# Tuning a minibinder against an archaeal protein

The starting design is a helical minibinder of 90 residues that rests against a mostly helical surface of its target, an archaeal protein of the carboxymuconolactone decarboxylase family. Nothing here is measured: all structures and effects on binding are model predictions.

Target sequence: MGGRKMRSGDEALKAFQKFSEDFPEDFQKFTTFASKPYMFFDPKTRELIITTILAAKGYESEFKFHLNELMRNGFTTEELKNLLLLLLIYLGAPKFLQVFRWCKEEGKL

Starting binder sequence: MSERERLENLTPKEQMARILEIMRESERELAPILERGDVEEAIAAVERLLRRAHREPNPVVMAGAVSFLHFVLHALGEELEEERRRRRRR

In silico complex, binder last:
């Protein structure tokens, strides 16, 4: 029974820890670099950008987490409906329907 | 000086120490959940930690903690989708 491969989540956790341990100067540069958008964009704008990227490329849990953060930061249902229309135009109907379902499941529509 | 003001004014060395502390605390909570293999429980735990990380007052600490936790969340999201595909196999 010990032949099961390590799960992706555990691998990700360990890989990030190893990055910080083996390359501490580069890790520090990375965290400083990564902080720039958090300082530049207001939270509503930042979450809108992130949520849109995740609608196109992310997994359900990633999208739902950031959708909740976006709405918490003042995005309205009317704004969400208009975002979904842009997703229909630029991502196509199958992806739009998936994201629409995710929004309904989170109670945001 | 309040605790929030101290956390906002961390030196680079203190920022790194705080990020590493958050990563270690997260590992202590997540590791047993990840070993049990309940992907949905692990996602819920990461989401809770990620919400806490978004409240970090120092932006470098926040970026580091969020990057770490979202890296884990992304991997768990992939794992959940694979599990769902296997359950729908004909």

The binder's helix 2 lies along target L13, F16 and F27, and helix 3 covers target F65. Helix 4 spans the site, from target Y38 and M39 to target Y59 and E60. Target residues are always identified as such, and all others belong to the binder. Each variant is made from the running best, initially the starting design.

## P59K

P59, early in helix 4, rests against target M39. Does P59K make the binder bind better?

No, it is predicted to bind worse, so proline stays. Lysine still touches target M39, and the P12 backbone gains a hydrogen bond to target Q28, so the contacts do not explain the drop. Proline's rigidity may help set the start of the helix.

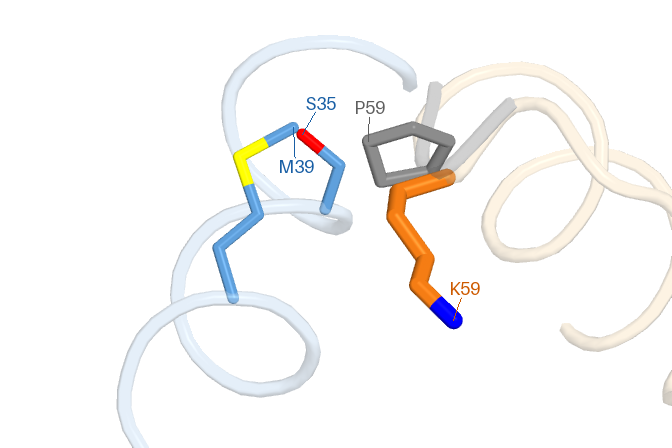
P59K beside target S35 and M39, with the old side chain gray, the new one orange and target residues blue. Throughout, dashed lines are the polar contacts of just the one model drawn; a bond that most other predictions lack is treated as absent in the text.

## E47N+H54Y

The binder's E47 and H54, in helix 3, both touch target F65. Which direction does binding move with E47N+H54Y?

Upward, in the prediction, and this variant becomes the running best. N47 stays against target F65, while Y54 touches target E47 and E69 and hydrogen bonds to the former. R51 ends up near the like-charged target R72. Tyrosine's reach and the removal of a negative charge may both suit this acidic region, but neither mutation can be credited separately.

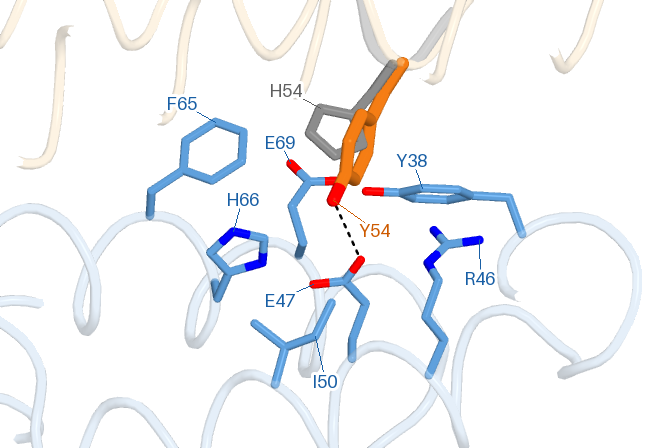
H54Y among target Y38, E47, F65, H66 and E69.

## L30Q

L30 in helix 2 lies against target L13. If we make L30Q, do we lose affinity?

Yes, predicted affinity falls sharply, and leucine is kept. The model cannot place this variant reliably, so its contacts are unknown. A polar amide probably substitutes poorly in a hydrophobic contact between two leucines.

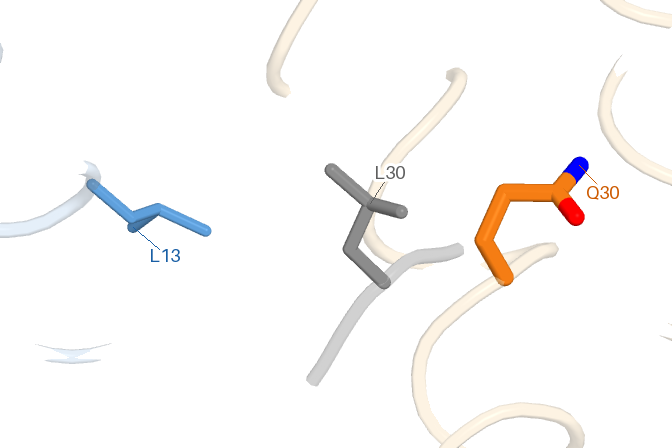
L30Q near target L13, overlaid on the earlier design's pose.

## E27R+L30R

E27 and L30 both touch target L13 from helix 2, and E27 hydrogen bonds to target Q17. Does E27R+L30R retain, exceed or fall short of the binding of the running best?

It is predicted to fall far short and is dropped. No dependable bound arrangement emerges. Given L30Q, losing the leucine could be enough, although the effect of E27R is not isolated.

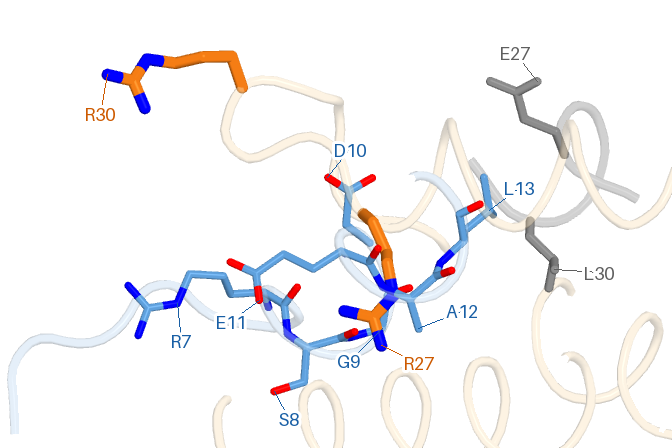
E27R+L30R overlaid on the earlier design's pose, beside target R7 through L13.

## R86Y

R86, late in helix 4, has no lasting contact with the target. Is R86Y expected to enhance or reduce affinity?

It is expected to do neither, and arginine stays. Tyrosine also fails to engage the target, which likely explains the indifference. E79 loses its contact with target M6 and its hydrogen bond to the target S8 backbone, at no evident cost.

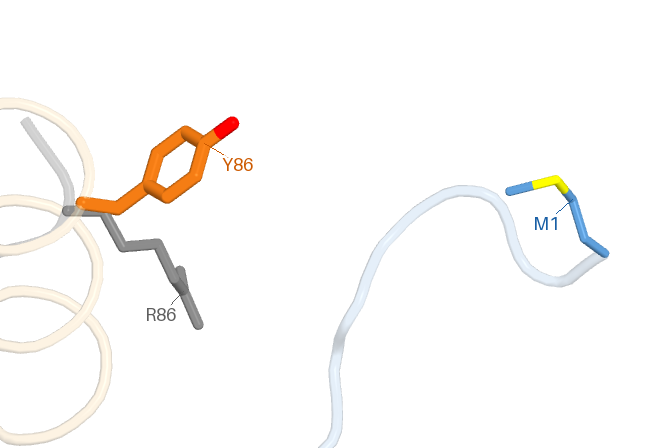
R86Y shown with target M1.

## E81S

E81 in helix 4 touches target Y59 and sits near the similarly charged target E60. Does E81S improve binding?

No, modelled binding stays about the same, and the mutation is not kept. Serine makes no steady contact. L73 replaces I43 against target S61, while A75 leaves target S8 and E78 leaves target Y59. Relief from repulsion may be offset by lost packing.

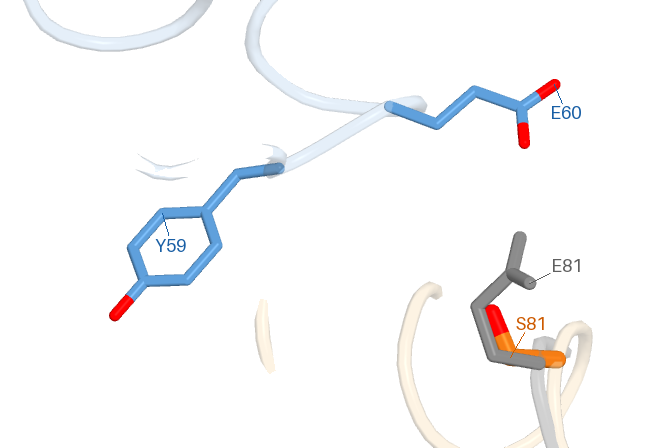
E81S beside target Y59 and E60.

## A42M

A42 in helix 3 only grazes target M6. Which way does binding move with A42M?

Nowhere; the prediction stays flat and alanine remains. Methionine finds no stable partner on the target, so its extra length appears to add nothing.

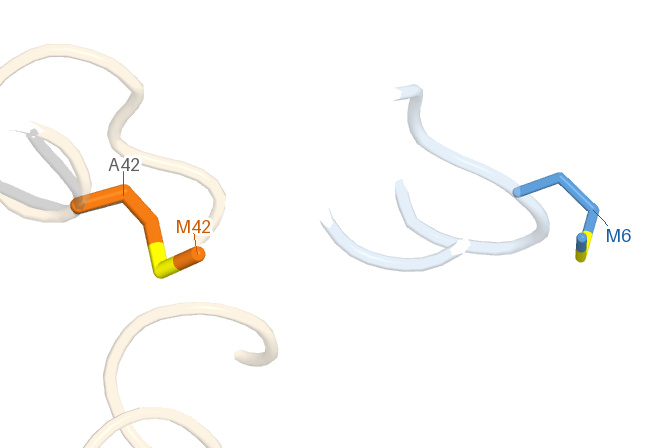
A42M shown with target M6.

## E78D

E78 in helix 4 leans on target Y59. Does E78D cost us affinity?

Yes, computed affinity falls, so the variant is set aside. Aspartate only brushes target Y59, E81 loses that ring, and Y54 stops packing against target E47. A new P12 backbone hydrogen bond to target Q28 and the separation of R51 from target R72 do not compensate. The shorter side chain may hold its charge awkwardly while offering the ring less carbon surface.

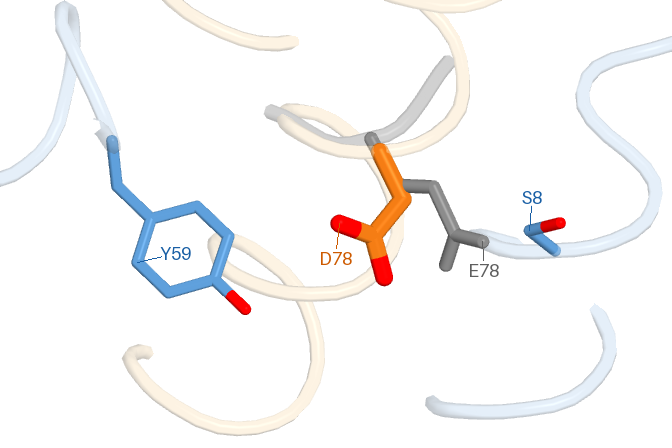
E78D beside target S8 and Y59.

## E27A

E27 in helix 2 touches target L13 and hydrogen bonds to target Q17. Does E27A match, exceed or fall short of the running best?

It matches it in predicted binding and is not adopted. Alanine keeps the contact with target L13 but gives up the hydrogen bond, while the P12 backbone gains one to target Q28. The bond to target Q17 therefore looks dispensable.

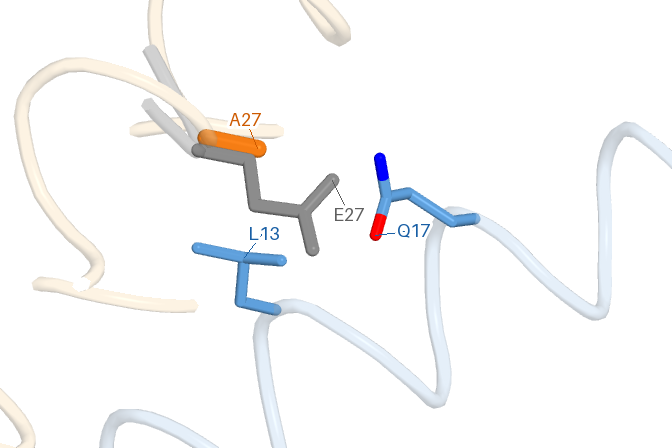
E27A beside target L13 and Q17.

## E78A

The running best still has helix 4's E78 against target Y59. Should we expect E78A to raise or lower affinity?

Neither; predicted affinity holds and the running best is unchanged. Alanine still rests on target Y59, and the P12 backbone again bonds to target Q28. Glutamate's length and charge thus seem unnecessary, suggesting that the trouble with E78D is specific to aspartate, perhaps its charge placement or its weaker tendency to form helices.

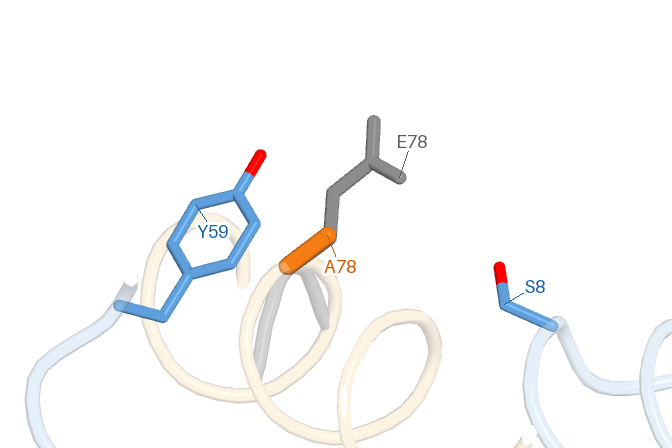
E78A beside target S8 and Y59.

## A42L

A42 in helix 3 makes only glancing contact with target M6. Does A42L give better binding?

No, predicted binding is far worse, and alanine stays. Leucine does pack against target M6, and L34 gains target G9, but E27 loses target L13 and S67 loses target F16. Size alone is an unlikely cause, since methionine is tolerated. Branched leucine may be harder to accommodate and may shift the binder on the target.

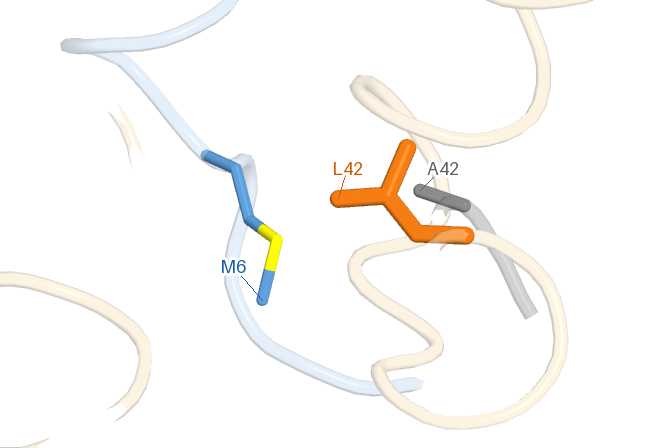
A42L beside target M6.

## M62K

M62 in helix 4 lies against target Y38. In which direction does M62K move binding?

Upward, the model predicts, and M62K joins E47N+H54Y in the running best. Lysine keeps the contact with target Y38. Y54 gains target F65 and L73 replaces I43 at target S61, while E78 leaves target Y59 and E79 loses its bond to the target S8 backbone. Lysine's carbon chain may stand in for methionine while its charge suits the aromatic ring or the site's acidic residues, though no salt bridge appears.

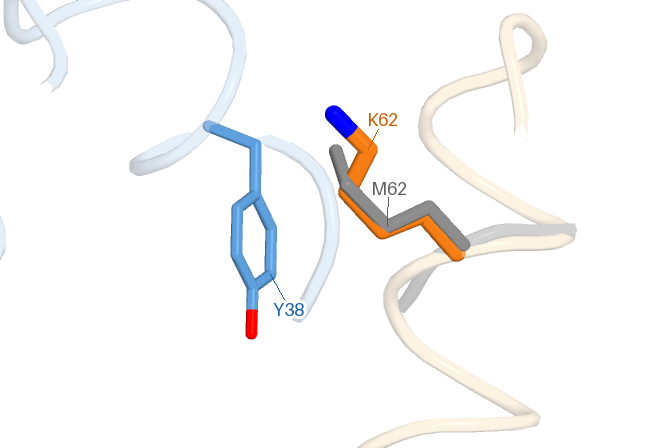
M62K beside target Y38.

## P12S

P12, early in helix 2, just reaches target Q28. If we make P12S, is affinity lost?

No, predicted affinity is kept, but without a gain proline remains. Serine touches target Q28 just as lightly, suggesting that this side chain matters little to the interface.

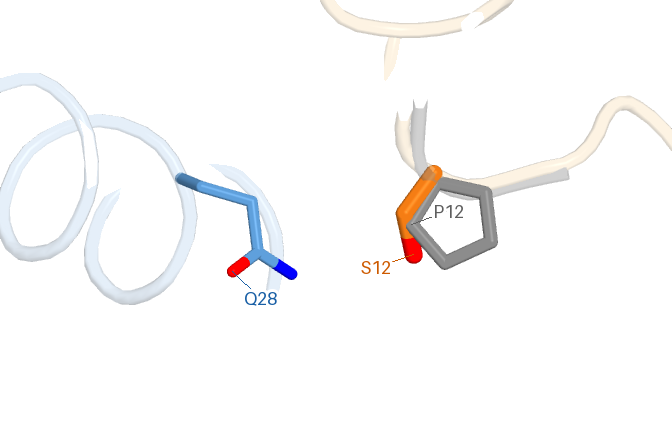
P12S beside target Q28.

## M16L+H70E

M16 in helix 2 touches target F27 and Q28. H70 in helix 4 touches target E62 and hydrogen bonds to target H66. Does M16L+H70E retain, exceed or fall short of the binding of the running best?

It is computed to retain it, and neither mutation is carried forward. L16 keeps target F27 but loses target Q28. E70 leaves target E62 but packs against target H66 and still bonds to it. Each replacement may preserve the useful part of the old contact, though opposing effects could also cancel.

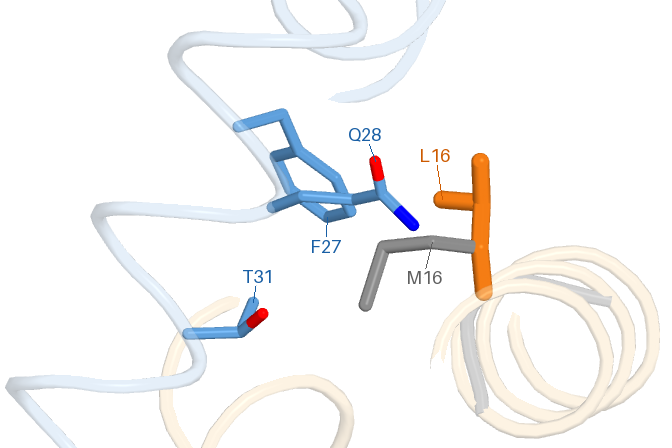
M16L beside target F27, Q28 and T31.

## L50V

L50 in helix 3 sits against target F65. Is L50V expected to be affinity-enhancing or affinity-reducing?

It is expected to be reducing, so leucine stays. Valine still touches target F65, but Y54 loses that ring and L73 loses target S61. A shorter side chain, less suited to a helix, probably loosens the surrounding packing.

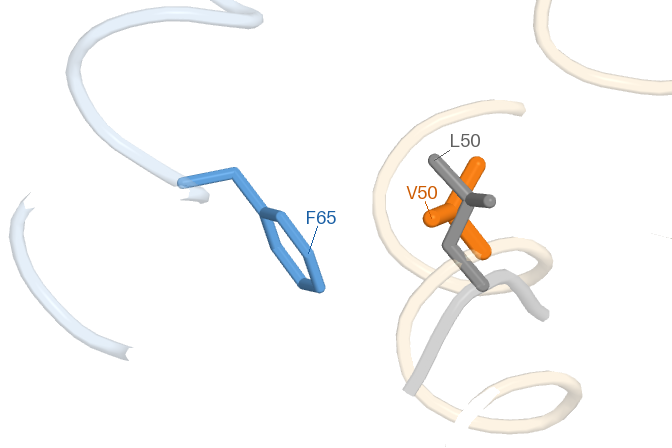
L50V beside target F65.

## E27S+E35A

In helix 2, E27 touches target L13 and bonds to target Q17, while E35 rests against target K5. Does E27S+E35A strengthen binding?

No, predicted binding is about the same, and both glutamates stay. Serine keeps the hydrogen bond but loses target L13, A35 has no steady partner, and V72 gains target A12. Together with E27A, this suggests that position 27 can spare either of its contacts.

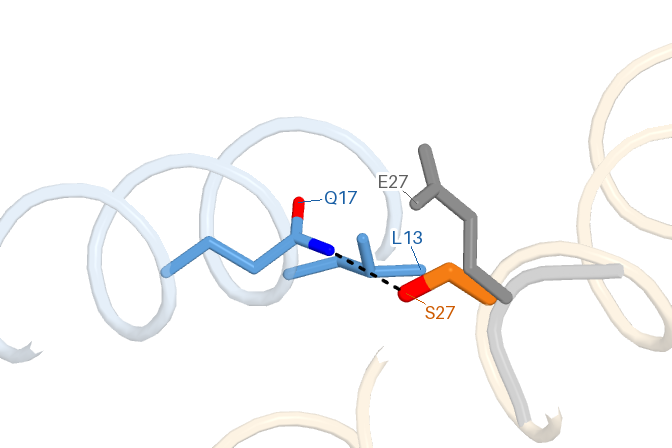
E27S beside target L13 and Q17.

## L20Y

The binder's L20, in helix 2, only skims target S20. Which way does L20Y shift binding?

Predicted binding goes up, and L20Y enters the running best. Tyrosine packs against target S20 and F27 and hydrogen bonds to the target S20 backbone. Elsewhere, M23 picks up target F27, V72 meets target G9, and E79 regains its bond to the target S8 backbone. The ring likely fills space that leucine leaves open, bringing its hydroxyl within reach of a polar partner.

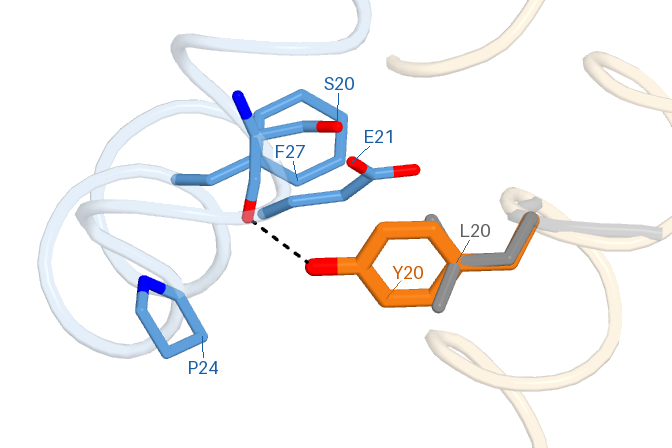
L20Y among target S20, E21, P24 and F27.

## E81K

E81 in helix 4 remains close to the negative charge of target E60. Do we lose affinity with E81K?

No, modelled affinity holds steady, and the running best stays as it is. Lysine makes only faint contact with target G58 and forms no salt bridge. Neither removing nor reversing this charge helps, so the repulsion is probably minor.

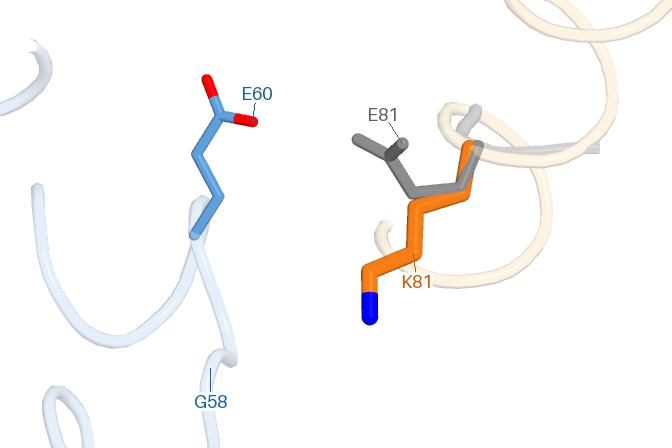
E81K beside target G58 and E60.

## M16Q

M16 in helix 2 rests on target F27 and Q28. Does M16Q equal, exceed or fall short of the running best?

Its predicted binding is about equal, and methionine stays. Glutamine keeps target Q28 and trades target F27 for a hydrogen bond to target T31. The polar contact may make up for the lost hydrophobic one.

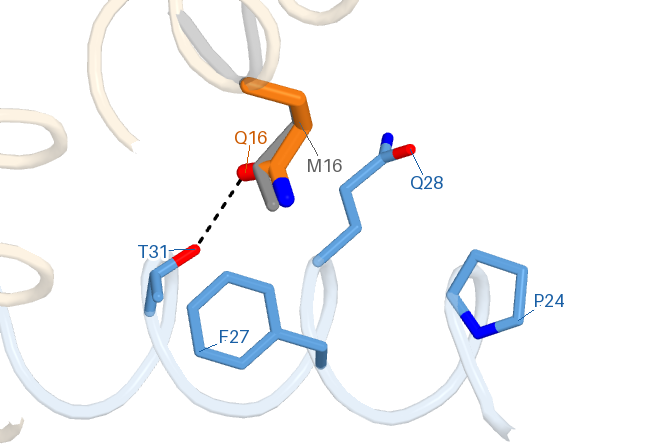
M16Q among target P24, F27, Q28 and T31.

## E47N+H54Y+M62K+L20Y

The overall best design carries these four mutations. It is predicted to bind far better than the starting design, and its interface is modelled with confidence.

Final binder sequence: MSERERLENLTPKEQMARIYEIMRESERELAPILERGDVEEAIAAVNRLLRRAYREPNPVVKAGAVSFLHFVLHALGEELEEERRRRRRR

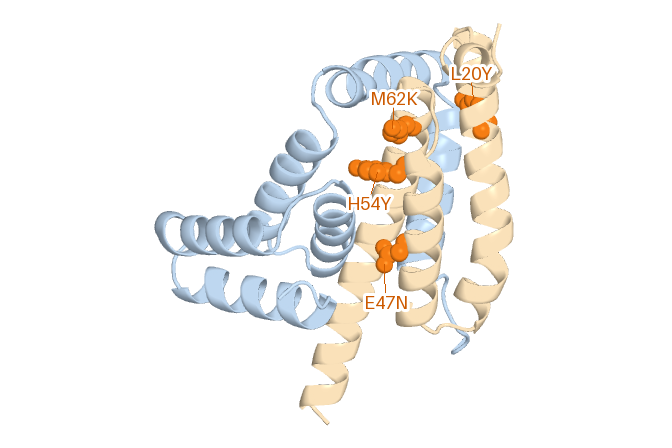
The whole final complex, with the target pale blue, the binder pale orange and the side chains that differ from the start as orange spheres.

## What this target wants from a binder

The predictions favor hydrophobic packing at two places in particular: L30 against target L13, and L50 against target F65. They also favor tyrosine where it can both pack and hydrogen bond, as Y20 does at target S20. Y54 does likewise at target E47, although its benefit is seen only together with N47. Beside target Y38, lysine is preferred to methionine at position 62.

M23, F68 and F71 cover target F16, and H74 hydrogen bonds to target E62. These look central to the modelled interface, but no variant tests them. Positions 12, 16, 27, 35, 70, 81 and 86 each accept at least one replacement with little predicted change, so they offer some freedom.

The predictions argue against polar or charged residues at position 30, valine at 50, and lysine in place of P59. They also disfavor aspartate at 78, where alanine is tolerated, and strongly disfavor leucine at 42, where small alanine or flexible methionine fits.